Side-chain swaps in a minibinder against a response regulatory domain

The target is a response regulatory domain-containing protein, and the sequence used here may be just one domain of it. Its site is mostly helical and bordered by loops, with aromatic and aliphatic side chains set among charged ones, many of them acidic.

Target sequence: MTDRLNTVLLYSDDPAVREQMRLAIGARPAPDLAVEFVEAGTYVDCITLMDTYEVDLMLLDGEAAPAGGLGIARQVRDEFPAPPPIVVAIARAADKWLAAYAEVDATLRLPLDPLTTGRTVAALLRGEPAALPDAGPGADPAVPGAGGALPA

Starting minibinder, 78 residues: RRRYRREDYGDDRRGNNRKEKLSELLVELRFEFWNTLIKLGLEFNKILGGSPEMEEVQKAFKRIAKAFEALIDKLEAQ

Here is the predicted structure of the unmutated complex.
């Protein structure tokens, strides 16, 4: 087994939200996964960190200002040829249908629940879809059809 | 490192110039379209979230997104 250093990028303009994210994920969201964090308060800082580190997952605050996490997710998809998994924290269940347009890999509801957050992060770091046991059949985290965006 | 690029000065008349300008325009248009659509959707969610009117909003957004992608596909086939 290779030494695995998983770098998770946390984005919010609010440092309290970044602290919530860090605590919800923890340094070891699964027995086989160690995590270190890099934090950004602006879109420009996100891009700088993506250029500086090999980022393995992004967790973006959907409520952040002036640039919200769904908009940043779309920009990262457009600017990076192989972006890492992207998770956006959303304030409202009604925001979920927009995740398809941002092509996010999962959404999490604010305030973050550590159990759900850890499971989602661990699954995506392993290259698995964010799945089960969240709500049973038919309650996908982002879009029905497992992350499919509108086709080009 | 990826960055947004401007074309050089506008007096370049080589045959690839039109194709390159169209390609750059389509990248910018796709980026602006999706960011604007997402922002509008978030505003509708704040006002109408949880109400039956949101179903009609979502249907309209789906139609708009499909029409936009069909346009982009046709222009990229040029």
């Amino acid at each position: 087994m290779t030494d695995r250093l998983n770098t998770v990028l946390l984005y919010s303009d609010d440092p309290a939200v970044r602290e919530q994210m860090r605590l919800a994920i923890g340094a070891r969201p699964a027995p086989d996964l160690a995590v270190e964090f890099v934090e950004a308060g602006t879109y420009v800082d996100c891009i700088t960190l993506m250029d500086t580190y090999e980022v393995d997952l992004m967790l973006l605050d959907g409520e952040a200002a002036p640039a919200g996490g769904l908009g940043i997710a779309r920009q990262v998809r457009d600017e990076f040829p192989a972006p890492p998994p992207i998770v956006v924290a959303i304030a409202r269940a009604a925001d979920k249908w927009l995740a398809a347009y941002a092509e996010v890999d999962a959404t999490l509801r604010l305030p973050l629940d550590p159990l759900t957050t850890g499971r989602t992060v661990a699954a995506l770091l392993r290259g698995e879809p964010a799945a089960l046991p969240d709500a049973g059949p038919g309650a996908d985290p982002a879009v029905p059809g497992a992350g499919g965006a509108l086709p080009a | 490192r990826r960055r947004y690029r401007r074309e050089d000065y506008g007096d370049d008349r080589r045959g690839n110039n039109r194709k390159e300008k169209l390609s750059e325009l389509l990248v910018e248009l796709r980026f602006e379209f999706w960011n604007t659509l997402i922002k509008l959707g978030l505003e509708f969610n704040k006002i109408l979230g949880g109400s039956p009117e949101m179903e009609e909003v979502q249907k309209a957004f789906k139609r708009i997104a499909k029409a936009f992608e069909a346009l982009i596909d046709k222009l990229e086939a040029q």

All structures here are modeled, so every effect on binding is a prediction and not a measurement.

At the start, the binder's first helix lays Phe31 against target Gln75, Trp34, Leu37 and Ile38 around target Tyr101, and Leu42 and Asn45 beside target Asp95. From its second helix, Met54, Gln58 and Phe61 meet target Trp97. Each variant makes swaps in the parent sequence, meaning the best binder so far.

Asn45→Arg/Lys62→Leu is predicted to be unfavorable for binding. In the parent, Asn45 hydrogen bonds to the target's Ala94 backbone, Asp95 and Trp97, while Lys62 only grazes target Tyr101. The variant has no reliable placement on the target. Arginine may be too long to reproduce the small amide's bonds, although the two swaps are not tested apart.

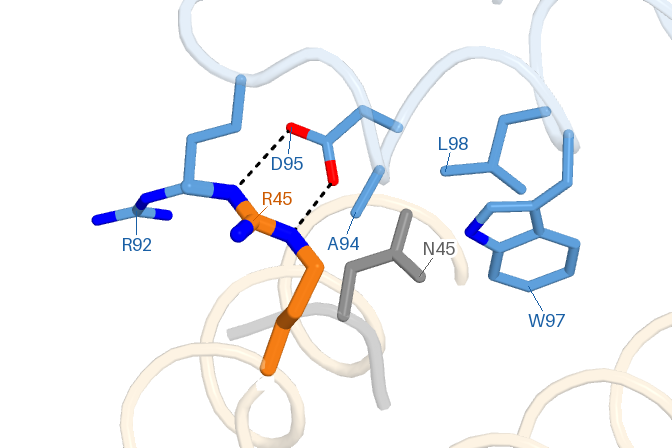
Asn45→Arg, with the old side chain gray, the new one orange, and target residues, including Ala94, Asp95 and Trp97, blue. Each close-up shows one of several predicted models, with close polar atoms joined by dashes; some don't hold up in repeat predictions, and the text doesn't count them.

With Arg1→Asn/Phe61→Met, the binder is expected to bind the target about as before. Binder position 1 has no lasting contact in either form. The pose shifts, but Met61 rests on target Trp97 as the phenylalanine did, suggesting that a flexible hydrophobic chain can stand in for the ring. A tie leaves the parent sequence unchanged.

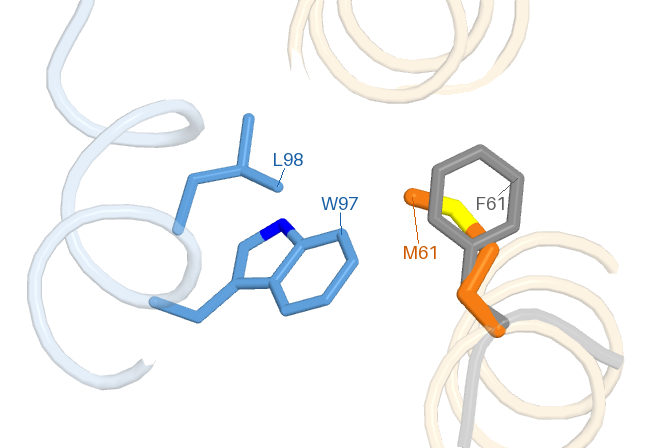
Phe61→Met beside target Trp97 and Leu98, with the old binder laid onto the new pose.

Arg30→Asp/Glu69→Asn, compared with the parent sequence, is predicted to preserve affinity. Binder Arg30 sits near the positive target Arg74, and its replacement sits near the negative target Asp78, so reversing the charge seems to trade one repulsion for another. Binder position 69 finds no steady partner before or after.

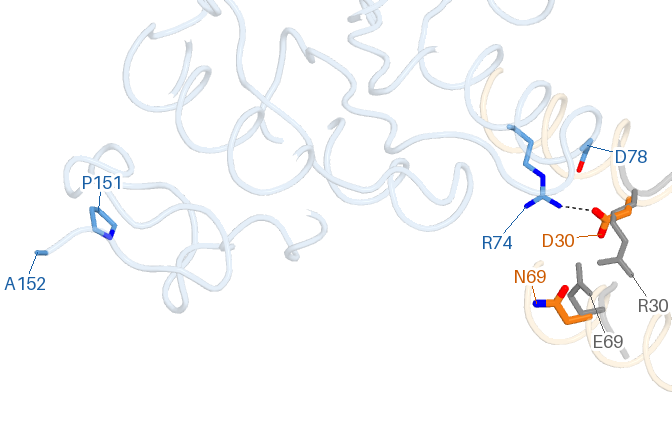
Arg30→Asp/Glu69→Asn, shown with target Arg74 and Asp78.

As a result of Leu37→Glu/Asn45→Val, predicted affinity falls. The swaps put a charge where binder Leu37 lay against target Tyr101 and remove the amide that bonded to target Ala94, Asp95 and Trp97. Either could be costly, but the modeled complex is too uncertain to show what the new side chains do.

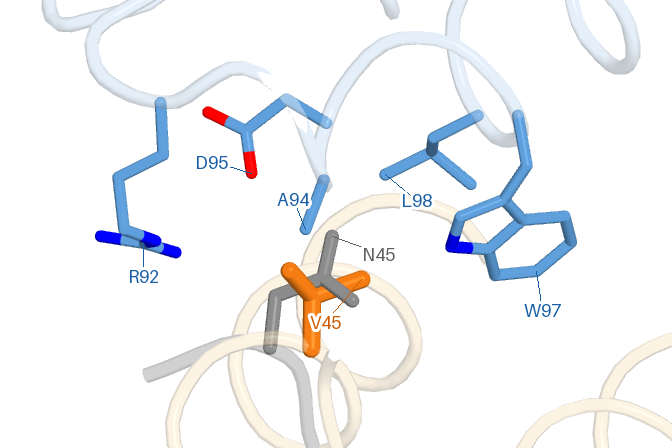
Asn45→Val among target Ala94, Asp95 and Trp97.

The binder is altered by Arg1→His, and its modeled grip stays as it was. Neither side chain engages the target consistently from this end of the binder's opening loop, which probably explains the indifference.

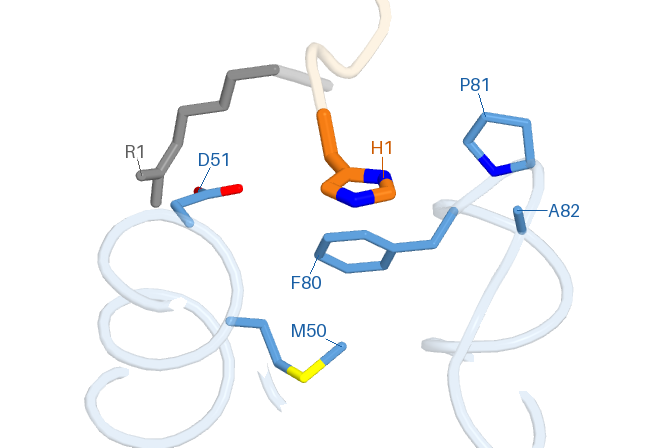
Arg1→His with target Met50, Asp51 and Phe80, the old binder superimposed on the new pose.

The Gln58→Arg/Lys66→Thr form is predicted to perform on a par with the parent sequence. On the binder's second helix, Arg58 lies against target Trp97 just as glutamine did, plausibly because both offer methylene groups to the ring. Binder position 66 makes no sustained contact either way.

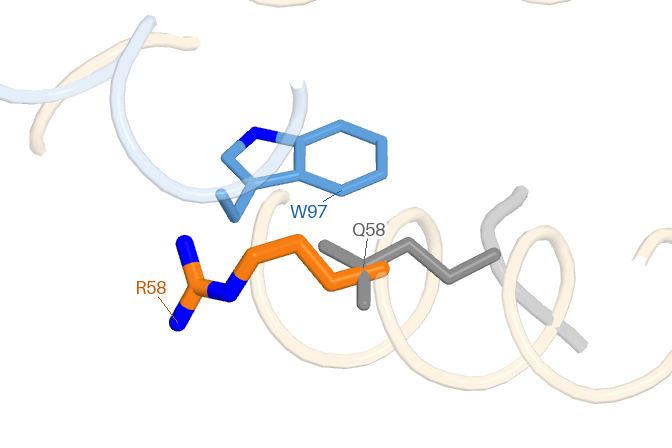
Gln58→Arg next to target Trp97.

Leu42→Met is predicted to be strongly favorable for binding. Leucine touched target Asp95 and Leu98, and methionine keeps only Leu98, but the pose shifts and contacts appear further along the first helix. Binder Val27 reaches target Glu79, and binder Phe31 meets target Tyr43 and Gly71. The unbranched, more flexible methionine may let the whole helix seat better. This variant becomes the parent sequence.

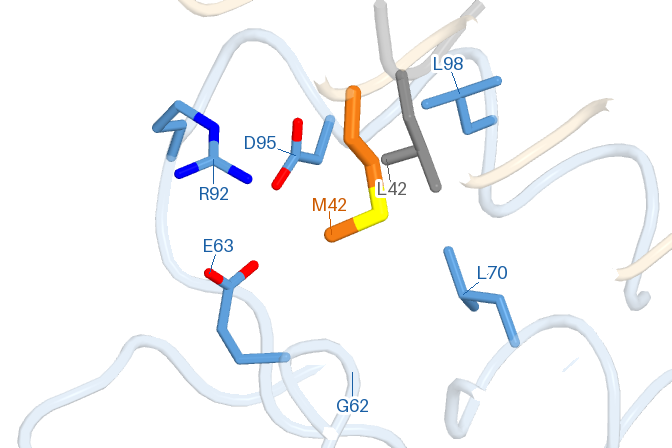
Leu42→Met, shown with target Leu70, Asp95 and Leu98.

With Asn45→Tyr/Gln58→Tyr, the binder is expected to bind far less readily. Tyr45 still touches target Ala94 but makes none of asparagine's hydrogen bonds, while Tyr58 leans on target Ala94 and Trp97. In the shifted pose, binder Arg30 gains contact with target Arg74 and Gln75, but binder Met42 leaves target Leu98 and binder Lys46 leaves target Arg92. The added bulk appears to unseat this end of the interface.

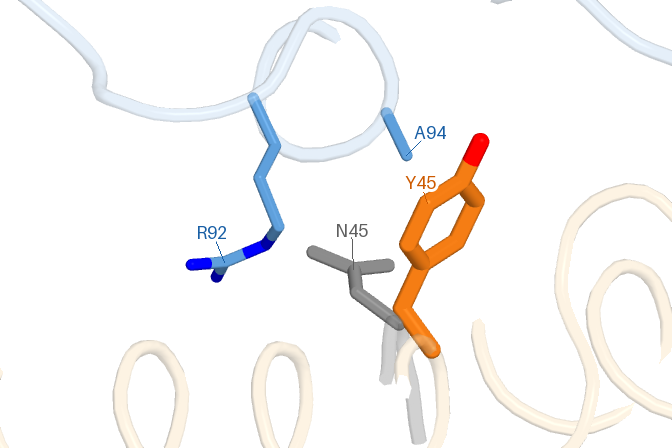
Asn45→Tyr near target Arg92 and Ala94, with the old binder laid onto the new pose.

Arg5→Met/Phe31→Val, compared with the parent sequence, is predicted to reduce affinity sharply. Binder Phe31 nestles among target Tyr43, Ala67, Gly71, Ile72 and Gln75, whereas valine scarcely reaches Gln75. Binder Asn35 also loses its hydrogen bonds to the target backbone at Pro66 and Gly68. Since binder position 5 has no stable contact in either form, the vacated pocket is the likelier cause.

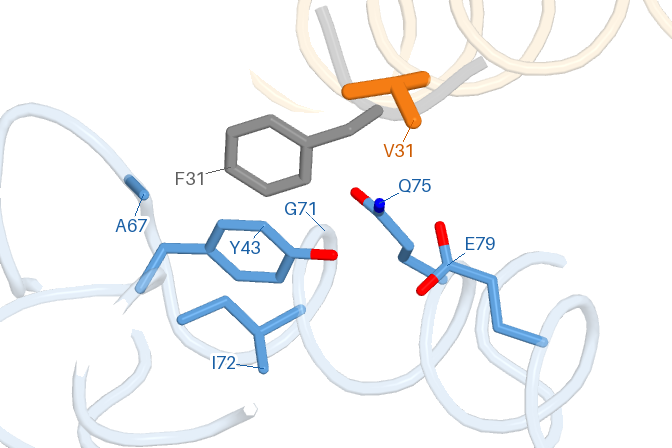
Phe31→Val among target Tyr43, Ala67, Gly71, Ile72 and Gln75.

As a result of Arg5→Tyr/Glu69→Tyr, computed affinity drops. In the current parent, Glu69 forms a salt bridge with target Arg74. Tyrosine instead hydrogen bonds to target Asp78, and the pose moves. Binder position 5 remains unengaged, so the neutral hydrogen bond is probably a poor exchange for the charge pair.

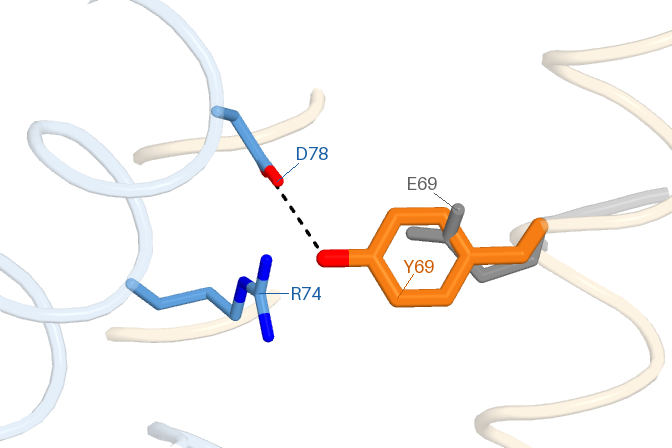
Glu69→Tyr beside target Arg74 and Asp78.

The binder is altered by Arg5→Leu, which leaves its predicted grip unchanged. Neither residue settles against the target. This lone swap supports the inference that the two preceding losses arose at binder positions 31 and 69.

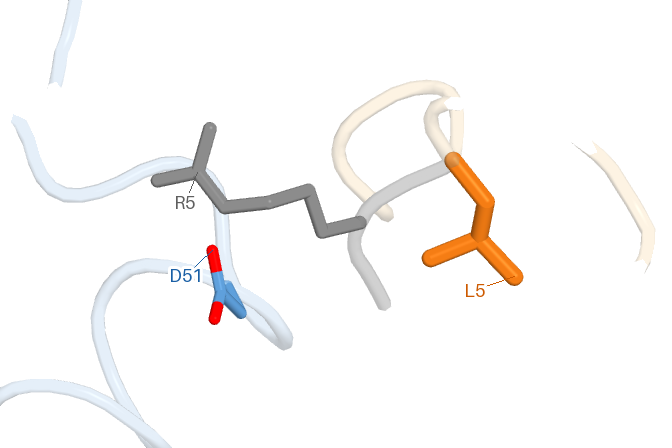
Arg5→Leu with target Asp51, the old binder superimposed on the new pose.

The Asn45→Trp form is predicted to perform far worse than the parent sequence. No dependable bound arrangement emerges once the amide facing target Ala94, Asp95 and Trp97 gives way to a large indole. Here binder position 45 is changed alone, and the result fits the arginine, valine and tyrosine variants: the spot seems to need both compactness and hydrogen bonding.

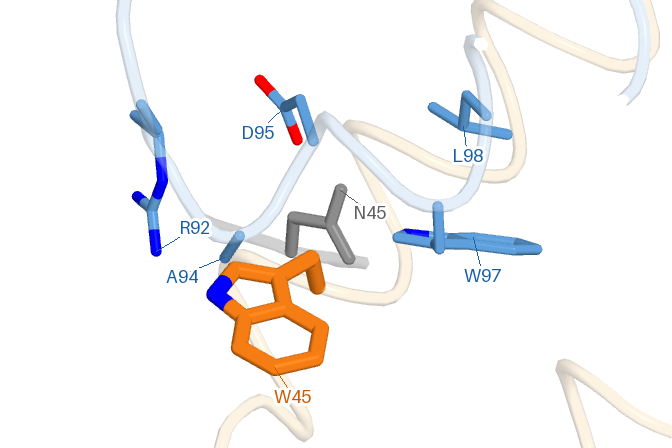
Asn45→Trp among target Ala94, Asp95 and Trp97.

Val27→Ser/Gln58→Lys is predicted to be favorable for binding. Valine merely rested against target Glu79. Serine keeps the backbone hydrogen bond to target Gln75 and adds side-chain bonds to both Gln75 and Glu79. Binder Lys58 stays on target Trp97, binder Arg30 gains packing against target Asp78, and binder Asn45 gives up its bond to target Trp97. A hydroxyl suited to its polar neighbors is the most plausible source of the gain, though neither swap is isolated. Both join Met42 in the parent sequence.

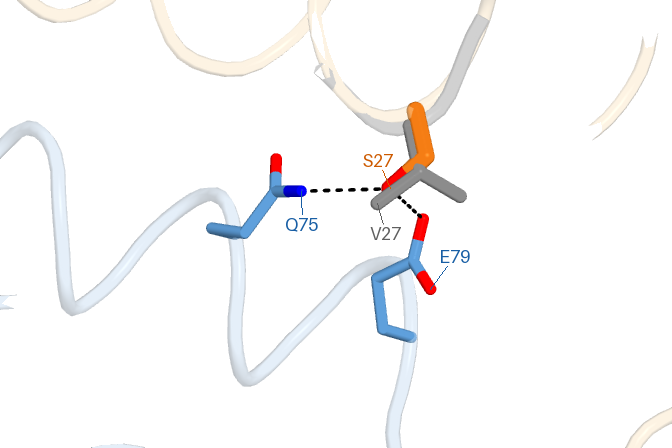
Val27→Ser next to target Gln75 and Glu79.

With Met42→Asn/Phe61→Ile, the binder is expected to bind much less readily. In this parent, Met42 lies against target Asp95 and Leu98, and Phe61 against target Trp97. The variant cannot be placed with confidence. A short polar amide probably suits the target leucine poorly, and branched isoleucine may fit the tryptophan less well than phenylalanine or methionine.

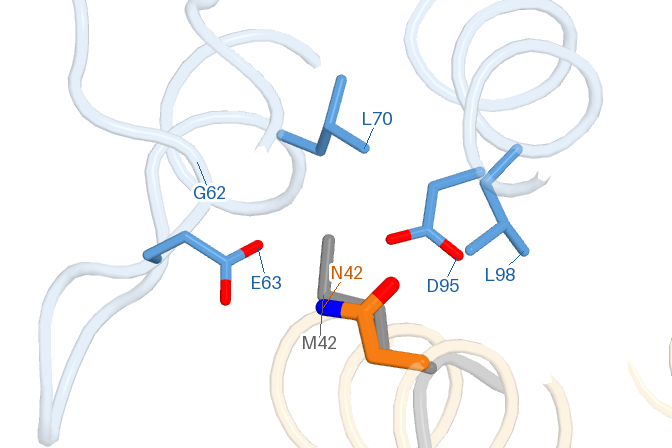
Met42→Asn, shown with target Leu70, Asp95 and Leu98.

Trp34→Met/Gly41→Ile, compared with the parent sequence, is predicted to reduce affinity greatly. Binder Trp34 spans target Arg74 and Tyr101, while methionine reaches only the tyrosine. Ile41 presses on target Trp97 and Leu98, which glycine hardly approached. Binder Lys62 gains contact with that tryptophan as binder Met54 loses it, and the salt bridge from binder Arg30 to target Glu79 breaks. Loss of the broad ring, crowding at position 41, or both could be responsible.

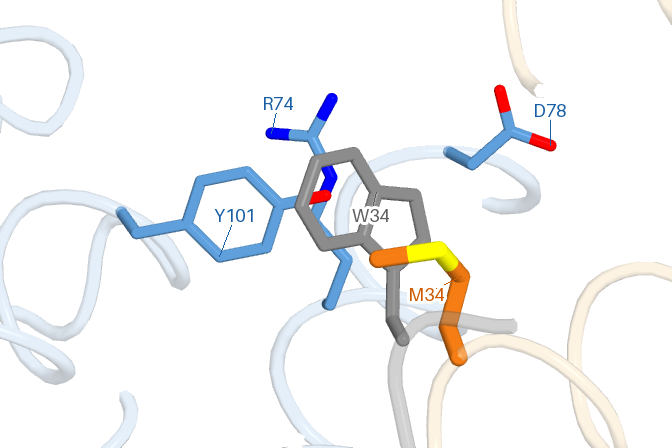
Trp34→Met beside target Arg74, Asp78 and Tyr101.

As a result of Ser27→Gln/Lys46→Ala, much predicted affinity is lost. Glutamine keeps the backbone bond to target Gln75 and touches target Glu79, but lacks serine's side-chain bonds, so polarity alone seems insufficient. Alanine all but loses lysine's contact with target Arg92. Binder Phe31 also slips from target Gly71 and Ile72, and binder Ile38 from target Leu98. Either swap may contribute.

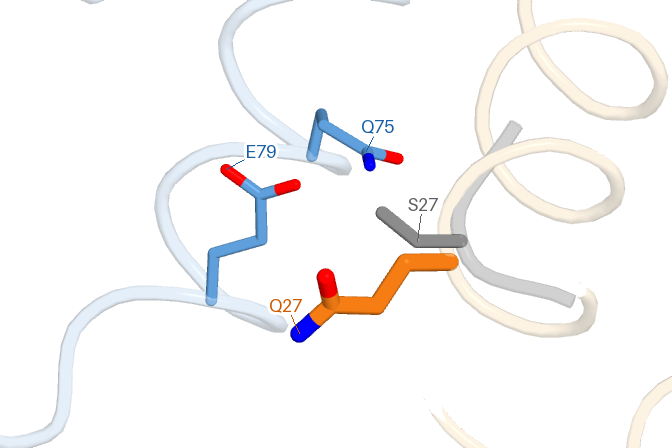
Ser27→Gln next to target Gln75 and Glu79.

The binder is altered by Arg2→Lys/Lys46→Trp, and its computed grip holds steady. Binder position 2 has no regular partner before or after, and Trp46 takes over lysine's packing against target Arg92. Reach may matter more than charge at this position.

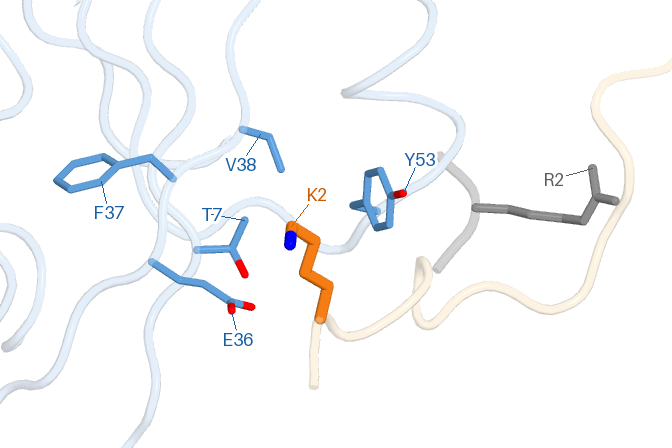
Arg2→Lys with target Glu36, Val38 and Tyr53, the old binder laid onto the new pose.

The Arg30→Lys form is predicted to perform about as well as the parent sequence. Binder Arg30 forms salt bridges with target Asp78 and Glu79, whereas lysine only brushes target Gln75 and Asp78. The contacts do not explain why losing those bridges costs so little.

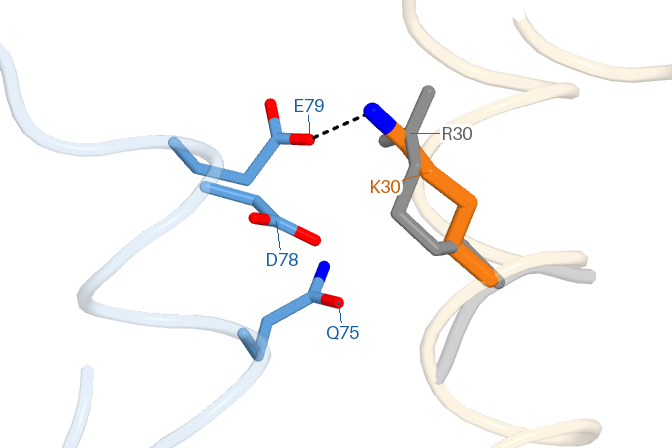
Arg30→Lys near target Gln75, Asp78 and Glu79.

Arg1→Ile is predicted to be neutral for binding. In this parent, Arg1 lies against target Glu54. Isoleucine instead touches target Glu36 and Tyr53 and bonds to that glutamate through its backbone. The binder's loop apparently exchanges one peripheral resting place for another, and the parent is kept.

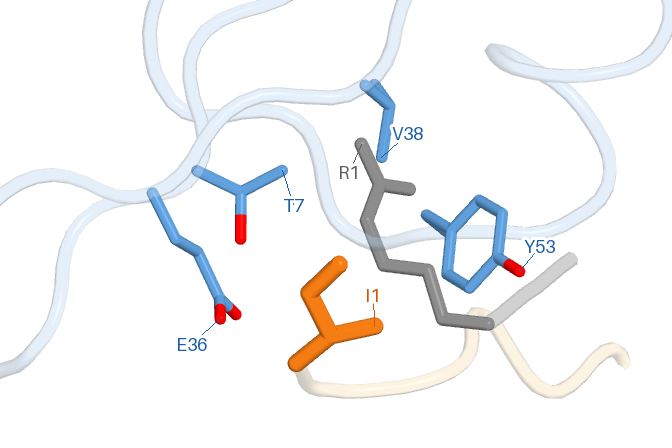
Arg1→Ile with target Glu36 and Tyr53, the old binder superimposed on the new pose.

The best design overall carries Val27→Ser/Leu42→Met/Gln58→Lys. It is predicted to bind far better than the starting design, and its interface is modeled with confidence.

Final sequence: RRRYRREDYGDDRRGNNRKEKLSELLSELRFEFWNTLIKLGMEFNKILGGSPEMEEVKKAFKRIAKAFEALIDKLEAQ

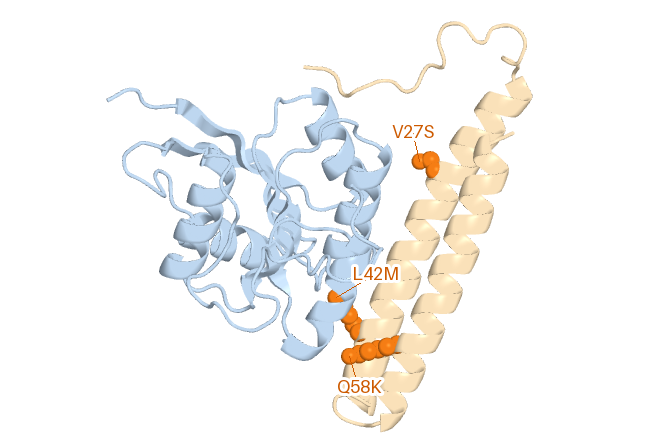
The whole final complex, with the target pale blue, the binder pale orange, and side chains that differ from the start as orange spheres.

The predictions favor a binder whose first helix matches both the hydrophobic and the polar parts of this site. The clearest evidence, from single swaps, is for flexible methionine over leucine at binder position 42, against target Leu98, and for keeping compact Asn45, bonded to the target's Ala94 backbone and Asp95. Paired swaps suggest a large ring at position 31 for the pocket around target Tyr43 and Gly71, tryptophan at 34 across target Arg74 and Tyr101, and a small hydroxyl at 27 for target Gln75 and Glu79.

On the second helix, the models appear to favor an acid at position 69 opposite target Arg74, and side chains that cover target Trp97, such as lysine at 58 and phenylalanine or methionine at 61. Binder positions 1, 2, 5 and 30 tolerate change, and position 46 accepts tryptophan. The predictions argue against replacing Asn45 with a bulky or nonpolar residue and, less certainly, against shrinking binder positions 31, 34 or 46, enlarging Ser27 or Gly41, or putting polar side chains at 37 and 42.